# Nanobody replacements at the surface of a putative phosphoglycerate mutase

The target is a putative phosphoglycerate mutase from Pirellulaceae.

Target sequence: MNTHTLQNRFYVLRHGQSTANEQSLIASSPAVAINDYGLTAAGREQVRRSIASNRDNLGTITRVVTSDFCRTRQTAEIASDLLNAPIQSARELRERFFGSWDEQSNANYQTVWDADAQDASHQLWGVESVQSVSKRMLGFLREIDLASEGKTYLFVSHGDPLQILITAFAGKDLRHHQQIRSLETAEIRSLA

Starting nanobody, numbered sequentially along the chain: EVQLVESGGGLVQTGGSLRLSCTASGSISNIEGLGWYRQVPGTQYELVAGIINTGNAHYEDSVKGRFTISRDNAKNTLYLQMNSLKPEDTGMYYCAGFDTREKRLSWGQGTQVTVSS

Structure prediction before any mutation:
Amino acid sequence: MNTHTLQNRFYVLRHGQSTANEQSLIASSPAVAINDYGLTAAGREQVRRSIASNRDNLGTITRVVTSDFCRTRQTAEIASDLLNAPIQSARELRERFFGSWDEQSNANYQTVWDADAQDASHQLWGVESVQSVSKRMLGFLREIDLASEGKTYLFVSHGDPLQILITAFAGKDLRHHQQIRSLETAEIRSLA
Amino acid sequence: EVQLVESGGGLVQTGGSLRLSCTASGSISNIEGLGWYRQVPGTQYELVAGIINTGNAHYEDSVKGRFTISRDNAKNTLYLQMNSLKPEDTGMYYCAGFDTREKRLSWGQGTQVTVSS
């Protein structure tokens, strides 16, 4: 059961496979990821296939709204072309910052998620807290929703921010954002 | 359960230096995300600096270039070298980390740092 009534329809899209995924690295800072760690060739094909298989469900997309990281911009460009929809950039959709783990092995996500389960406000390792991510993601969703009605938006973002957004929108405990089924690269999910 | 105990706080003039220590009751290699936090009264804890076992560190923007976090695994101790201190650095400083065996957050009791004009 949804905790909000939206005036518009929202879909979320996790970026396709990136070179950070391929190298098993965390790429979570603007300094690193705005210009580096773009999509692989396989990642581009993932996005094309995902859009194609979801086309009937998506309908007419008013706007593709994307994080400004290289991998999400590239994902949004493919989606924009295939869905014939304009792109908007939004810093609010950025990846969760992982502090000292930035550019380190992505095996370390689990350690952060274990700590998240104890305290949604923690900033161990200098990570952006789950609470802070939820605030910016859900706040941005509300801002877009209040500005129009009867429109359909595609938010292109990253694993953790989208997991946290979905958890927050469902009114579930933010500490447990990893208990919802993980979004795969290039996966589209209806928010509502 | 690993206990964390801070020391090294005190009163210092603007521009001065302090070195905080955080000693663990057990091996700090079992505690991930060792870091320093500070609390301004009436607010949430804010990160000051964190370090992982490989030595990669993260600093809050307001302290970058002035503070240095380091660890000495042989002594089970985390350090915060604080240079060029400013009145806005005043606060209670806590050592904290995540005990990976117990899957629990561990916090020290804090040490007061006061920077006078």

All structures and outcomes here come from comparing computed predictions, not from measurements.

## CDR2 and CDR3

How would the binder replacements Ile52→Ala in CDR2 and Arg104→Lys in CDR3 change engagement with the target?

Result: They strengthen predicted engagement, and this variant becomes the parent for the next step. Ile52 lies against target Trp101, Gln104 and Trp125, whereas the smaller Ala52 keeps only Trp101. Arg104 has no lasting contact, and Lys104 just grazes target Gln118. Elsewhere, binder Asn56 gains a backbone hydrogen bond to target Ser100, while binder Phe98 loses its packing with Trp125. Less bulk may let CDR2 settle closer, but the effects of the two replacements cannot be separated.

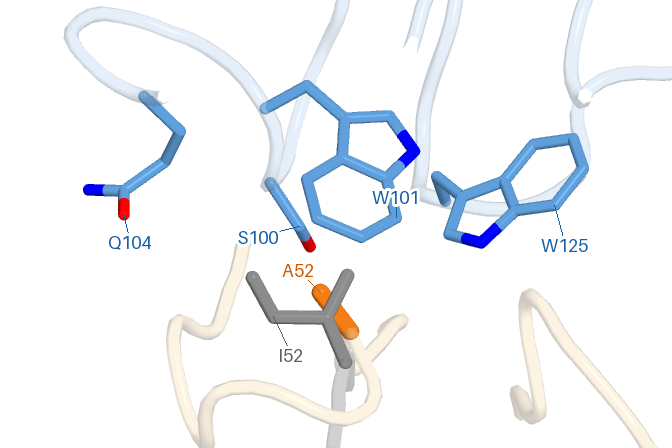
Ile52→Ala, with the old side chain in gray, the new one in orange, and target Ser100, Trp101, Gln104 and Trp125 in blue. These views use one predicted model apiece and draw its polar contacts as dashes; the discussion ignores those that don't recur across predictions.

How do Gly97→Arg and Phe98→Met, both in CDR3, rate as a modification to the binder?

Result: Very harmful to binding, the prediction suggests, so the parent stays. Gly97 skims target Leu124, and Phe98 rests against target Asp114, Ala115 and Leu124. The variant cannot be placed reliably, so its contacts are unknown. Crowding by arginine or loss of the aromatic ring could be responsible.

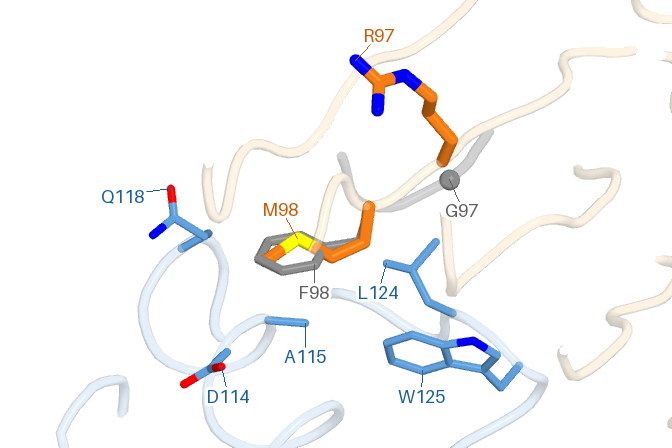
Gly97→Arg and Phe98→Met beside target Asp114, Ala115, Gln118, Leu124 and Trp125.

Is complex formation favoured or disfavoured by the binder replacement Gly97→Asp alone?

Result: Disfavoured in the prediction, and it is dropped. No dependable arrangement emerges. Aspartate adds bulk and charge where glycine approaches target Leu124, probably a poor match for that hydrophobic side chain.

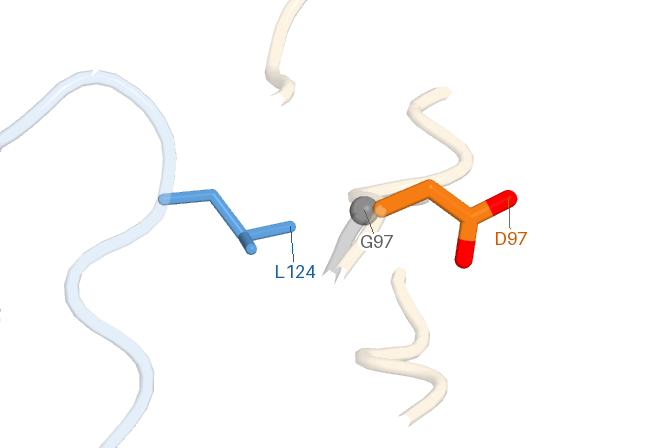
Gly97→Asp near target Leu124, with the variant laid onto the parent's pose.

Would swapping the parent for its Ala52→Trp variant improve our hit against the target?

Result: No, it is a lateral change in predicted binding, and Ala52 stays. Tryptophan meets target Ser100 and Trp125 in place of Trp101. Binder Tyr37 trades hydrogen bonds with the backbone of target Gln123 and Leu124 for bonding with that of Trp125, and binder Asn56 loses its backbone bond to Ser100. A large ring seems to fit, with gains and losses roughly cancelling.

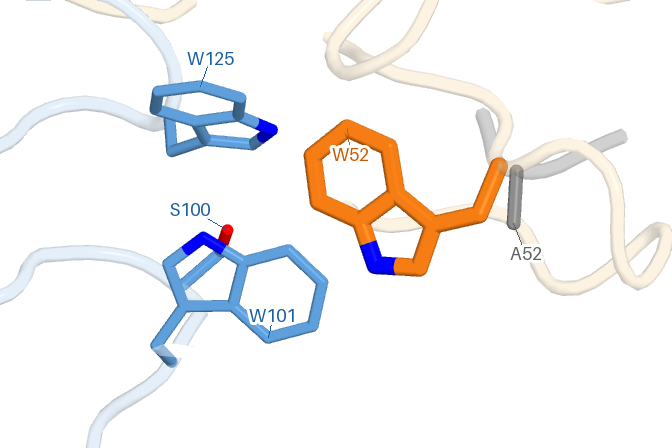
Ala52→Trp among target Ser100, Trp101 and Trp125, with the parent laid onto the new pose.

## CDR1 and its neighbouring loops

Do Glu32→Lys in CDR1 and Thr100→Ser in CDR3 make this nanobody a weaker binder?

Result: Yes, far weaker as modelled, and neither is kept. Glu32 leans on target Thr111 and Trp125, while binder Thr100 has no steady partner. The variant finds no clear position. The charge reversal is the likelier cause because it lies in the interface, but this step does not isolate it.

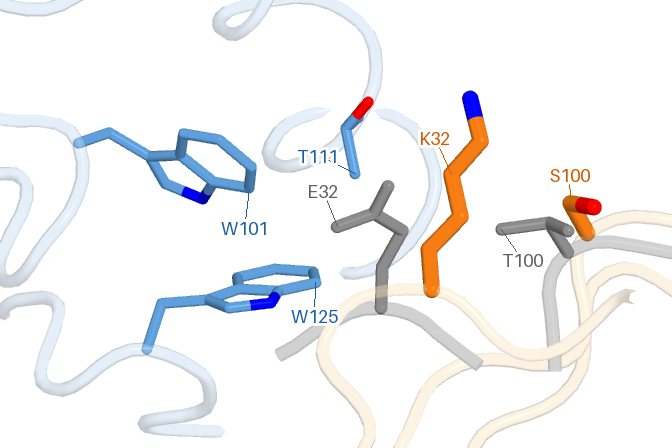
Glu32→Lys and Thr100→Ser, shown with target Trp101, Thr111 and Trp125.

Does Asn53→Asp in CDR2 make this nanobody a better binder?

Result: No, it is predicted to be a worse one, so Asn53 remains. Asparagine brushes target Trp101, and the variant's placement is uncertain. The two side chains have nearly the same shape, which suggests that negative charge, or loss of the amide's hydrogen-bond donor, is unwelcome here.

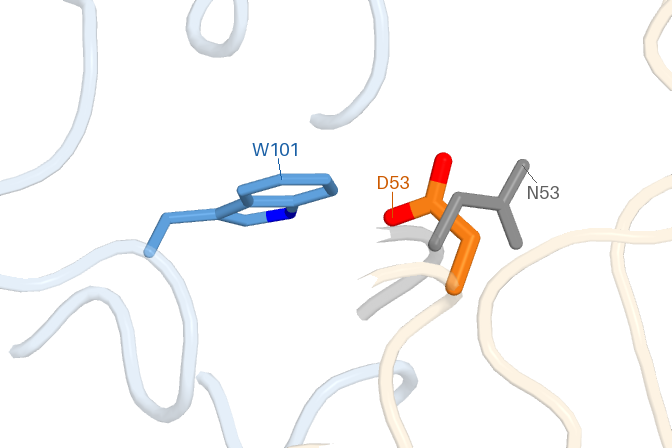
Asn53→Asp next to target Trp101.

How would Glu32→Ser and Gly33→Ser in CDR1 change the binder's engagement?

Result: They greatly weaken computed engagement and are discarded. In the parent, Glu32 meets target Thr111 and Trp125, and Gly33 lightly touches target Leu124 and Trp125. The variant yields no trustworthy contacts. Small polar side chains may suit this largely hydrophobic patch poorly, though either replacement could account for the loss.

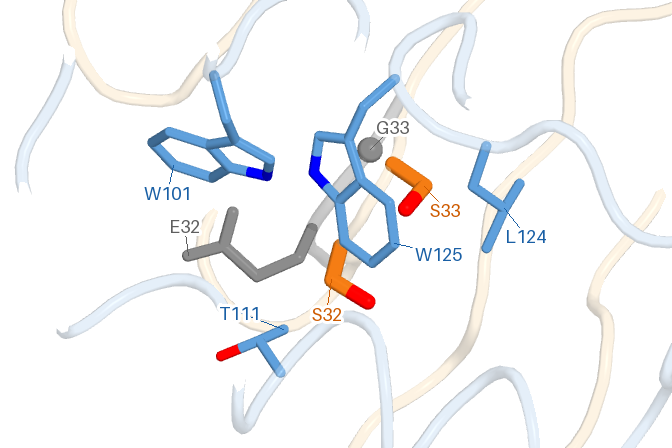
Glu32→Ser and Gly33→Ser laid onto the parent's pose, with target Trp101, Thr111, Leu124 and Trp125.

How do the binder replacements Gly33→Glu and Phe98→Leu rate together?

Result: Very harmful, most likely, going by the prediction, and the parent stands. Gly33 and Phe98 both border target Leu124, and the variant has no settled fit. Glutamate may bring charge against a nonpolar surface, while leucine removes the flat ring beside target Asp114 and Ala115.

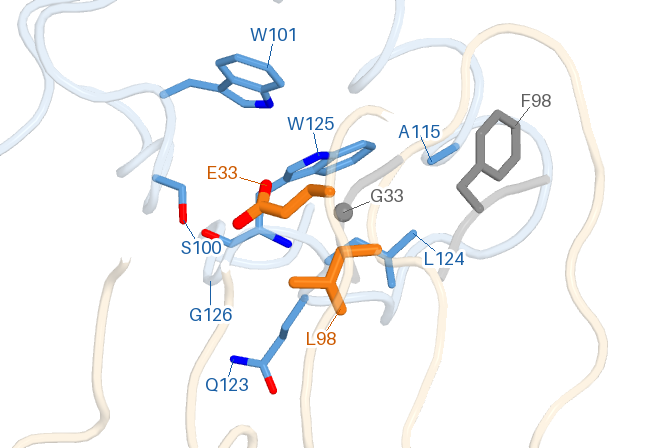
Gly33→Glu and Phe98→Leu laid onto the parent's pose, with target residues including Trp101, Ala115, Leu124 and Trp125.

Is complex formation favoured or disfavoured by Gly33→Asp in the binder?

Result: Strongly disfavoured, as computed, so it is not carried forward. Glycine's light contact with target Leu124 and Trp125 gives way to an unresolved complex. A carboxylate is costly to take out of water, and these side chains probably offer little in return.

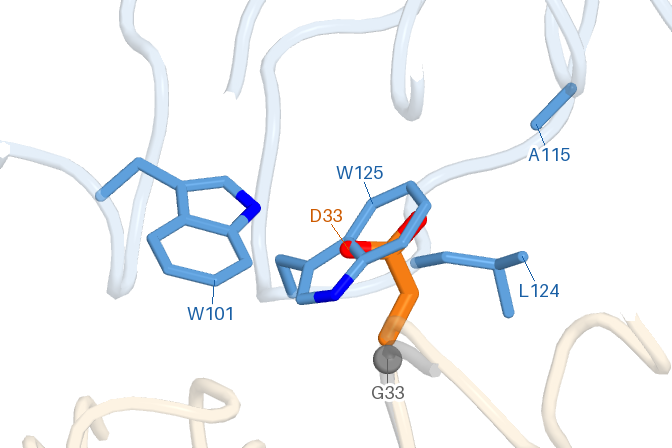
Gly33→Asp laid onto the parent's pose, near target Trp101, Ala115, Leu124 and Trp125.

Would exchanging the parent for its Glu32→Leu variant improve our hit?

Result: No, it is a large predicted setback, and the parent is retained. Leucine might seem a natural partner for target Thr111 and Trp125, where Glu32 rests, yet no convincing complex forms. Hydrophobicity alone is apparently not enough here, and the contacts do not show why.

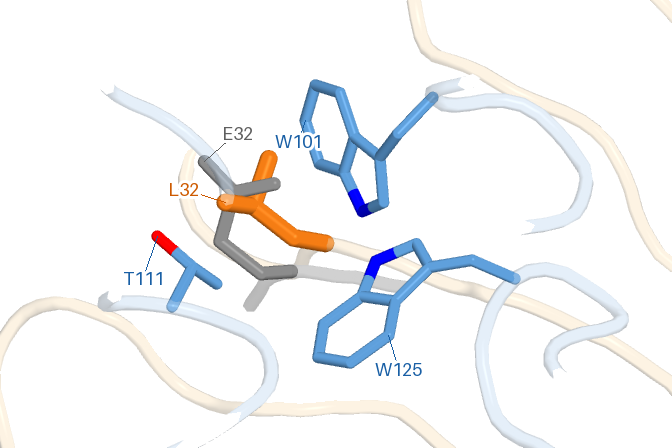
Glu32→Leu beside target Trp101, Thr111 and Trp125.

## In and around CDR2

Does Ala52→Val make this nanobody a weaker binder?

Result: Yes, weaker in the prediction, and alanine is kept. Ala52 sits against target Trp101, but valine's contacts cannot be assigned. Size alone is no explanation, since tryptophan is tolerated. Branching next to the backbone, which valine shares with the original isoleucine, may be the difficulty.

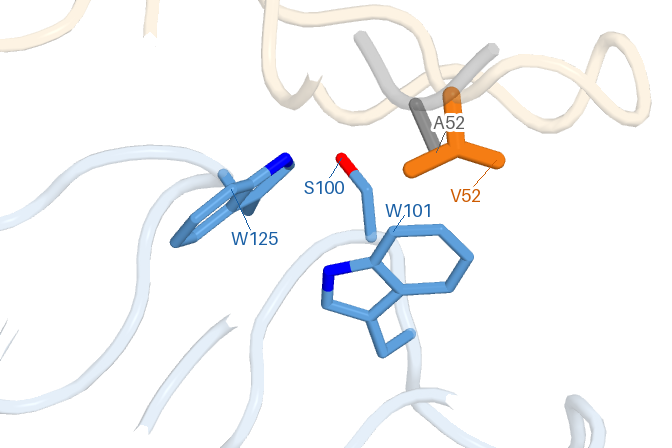
Ala52→Val among target Ser100, Trp101 and Trp125.

Do Asn53→Asp and Asn56→Ser together make a better binder?

Result: No, a worse one by computation, and both are set aside. In the parent, Asn53 grazes target Trp101, while Asn56 lies against target Ser100, bonds to it through the backbone and also hydrogen-bonds to target Gln104. The variant has no reliable placement. Asn53→Asp is already unfavourable alone, so serine fails to rescue it, and its own effect is unclear.

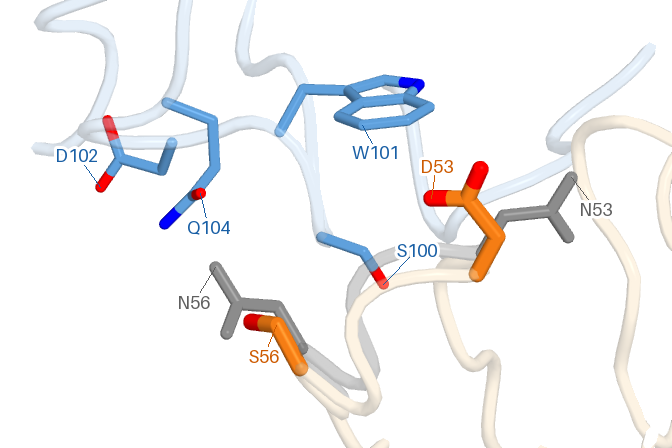
Asn53→Asp and Asn56→Ser laid onto the parent's pose, with target Ser100, Trp101, Asp102 and Gln104.

## Around target Leu124 and Trp125

How would Ile51→Val in CDR2 and Phe98→Ala in CDR3 change the binder's engagement?

Result: They sharply weaken modelled engagement, leaving the parent in place. Ile51 only skims target Ser100 and Trp125, whereas Phe98 covers target Asp114, Ala115 and Leu124. Removing the ring plausibly leaves a gap, but with paired replacements and no dependable structure, that remains an inference.

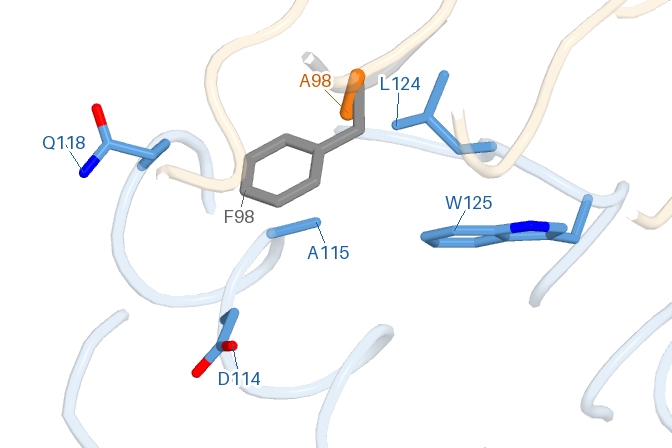
Phe98→Ala laid onto the parent's pose, with target Asp114, Ala115, Gln118, Leu124 and Trp125.

How does Gly33→Phe rate as a modification to the binder?

Result: It is expected to be very harmful and is not adopted. Glycine lies at the edge of target Leu124 and Trp125, and with phenylalanine the binder has no clear position. The ring matches the nonpolar chemistry but may be too large for the space.

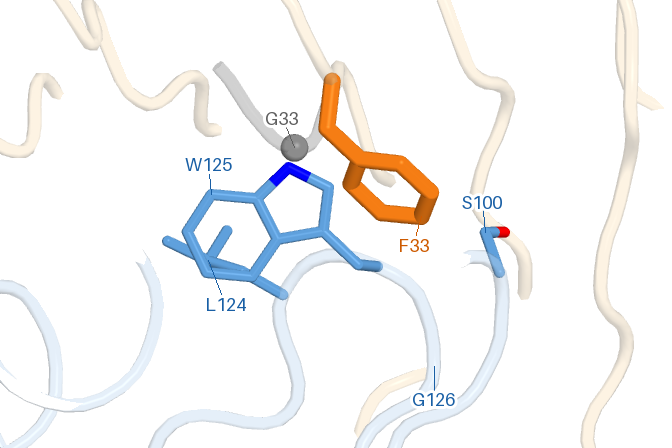
Gly33→Phe near target Ser100, Leu124, Trp125 and Gly126.

Is complex formation favoured or disfavoured by Glu32→Ala and Leu34→Ser in the binder's CDR1?

Result: Favoured in the prediction, and this variant is the new parent. Where Glu32 lies against target Thr111 and Trp125, Ala32 hydrogen-bonds to Trp125 through its own backbone. Ser34 just reaches Trp125, whereas Leu34 has no consistent contact. New packing also joins binder Ala52 to target Ser100, binder Phe98 to Trp125, and binder Lys103 to target Asp114. The smaller side chains may let the loop reseat, though neither earns the credit alone, and shortening position 32 did not suffice in the earlier serine pair.

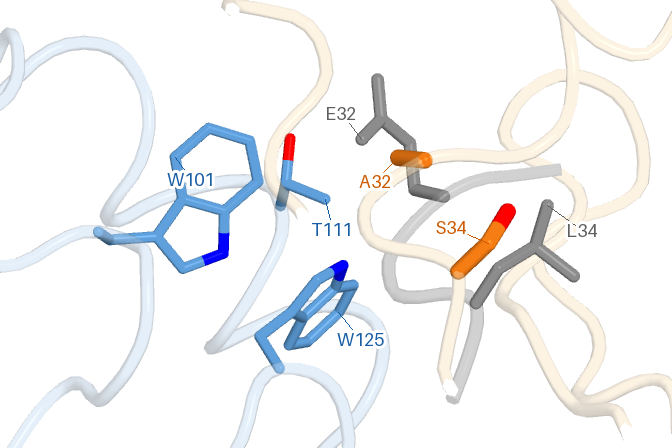
Glu32→Ala and Leu34→Ser, shown with target Trp101, Thr111 and Trp125.

Would swapping this parent for a variant with Ala57→Ser in CDR2 and Phe98→Leu in CDR3 improve our hit?

Result: No, a setback is predicted, and the parent stays. Binder position 57 brushes target Ser100 either way. Leu98 keeps phenylalanine's contacts with target Asp114, Ala115 and Trp125 and adds Thr111, so the contacts do not explain the loss. A flat ring may fit this surface better, but serine could also contribute.

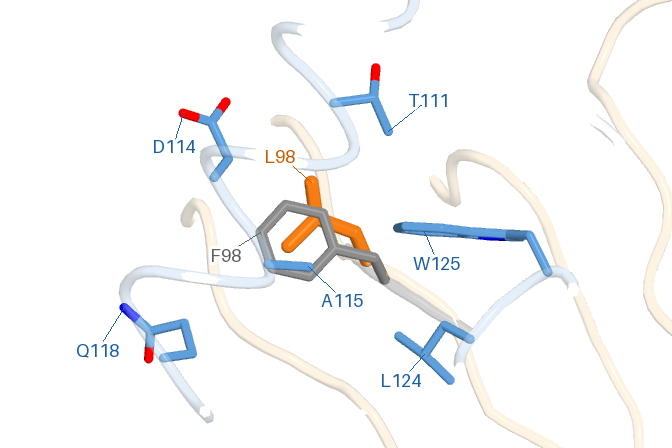
Phe98→Leu among target Thr111, Asp114, Ala115, Gln118, Leu124 and Trp125.

Does Gly33→Trp make this nanobody a weaker binder?

Result: Yes, much weaker as predicted, and it is rejected. Gly33 now grazes only target Trp125, and the variant cannot be positioned with confidence. As with phenylalanine, a bulky, rigid ring probably crowds the site.

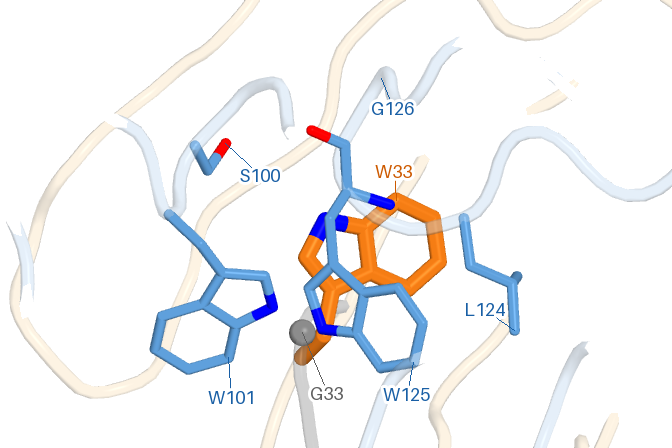
Gly33→Trp near target Ser100, Trp101, Leu124, Trp125 and Gly126.

Does Gly33→Ile make this nanobody a better binder?

Result: Yes, a far better one in the prediction, and it is kept. Glycine's faint contact becomes a hydrogen bond from the Ile33 backbone to target Trp125. Binder Ser34 and Tyr37 gain hydrogen bonds to the Trp125 backbone, while Tyr37 gives up its bond to that of target Leu124. Isoleucine may hold the flexible loop in a suitable shape without the charge or large rings tried earlier. It is tested only alongside Ala32 and Ser34, and may depend on them.

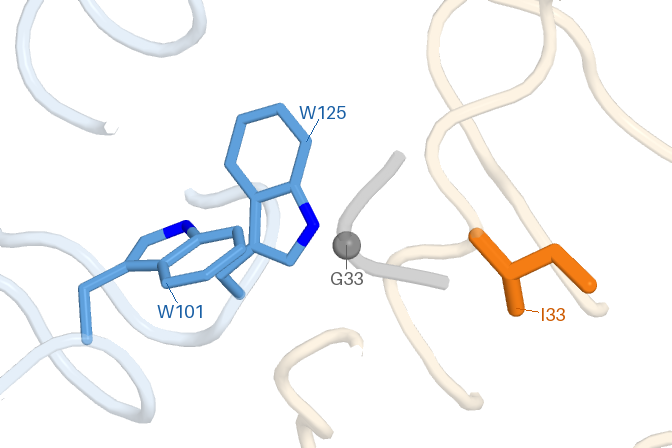
Gly33→Ile beside target Trp101 and Trp125.

## The whole interface

The best design overall carries Glu32→Ala, Gly33→Ile, Leu34→Ser, Ile52→Ala and Arg104→Lys. It is predicted to bind far better than the starting nanobody, with a confidently modelled interface.

Final sequence: EVQLVESGGGLVQTGGSLRLSCTASGSISNIAISGWYRQVPGTQYELVAGIANTGNAHYEDSVKGRFTISRDNAKNTLYLQMNSLKPEDTGMYYCAGFDTREKKLSWGQGTQVTVSS

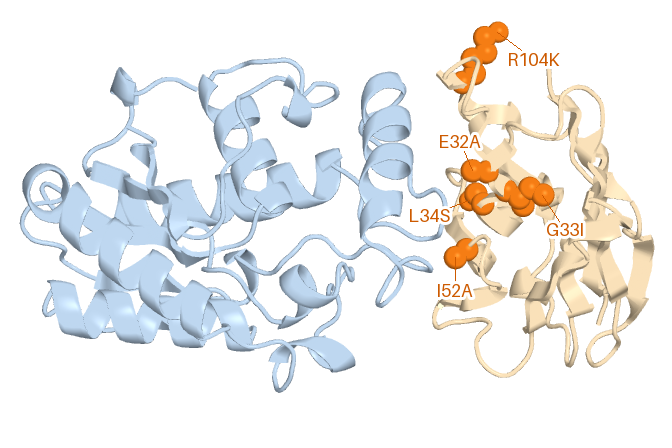
The final complex, with the target in pale blue, the binder in pale orange and the side chains that differ from the start as orange spheres.

What does this target want from a binder?

The predictions favour a close fit around target Trp125, including its backbone. On the binder, that means a small Ala32, an aliphatic Ile33 and a small, hydrogen-bonding Ser34. Framework Tyr37 bonds to the backbone of target Gln123 and Trp125, and framework Leu47 covers target Gly126.

In CDR2, the favoured design has Ala52 against target Ser100 and Trp101, although tryptophan does about as well, and a neutral Asn53 beside Trp101. The polar binder residues Thr54 and Asn56 hydrogen-bond to target Gln104 and Ser100 respectively, and binder His58 lies across target Phe97, Gly99 and Ser100.

In CDR3, it keeps Gly97 and sets the aromatic Phe98 against target Asp114, Ala115, Leu124 and Trp125. Every variant lacking that ring fares worse, though each carries another replacement too. Binder Lys103 forms a salt bridge with Asp114, and binder Leu105 meets target Gln118, Asp119 and Leu124, but neither position is varied.

The predictions argue against acidic side chains at binder positions 33, 53 and 97, aromatic rings at 33, leucine at 32 and valine at 52. They also caution against abandoning a position early, since several unfavourable replacements at 33 do not rule out one with a different shape.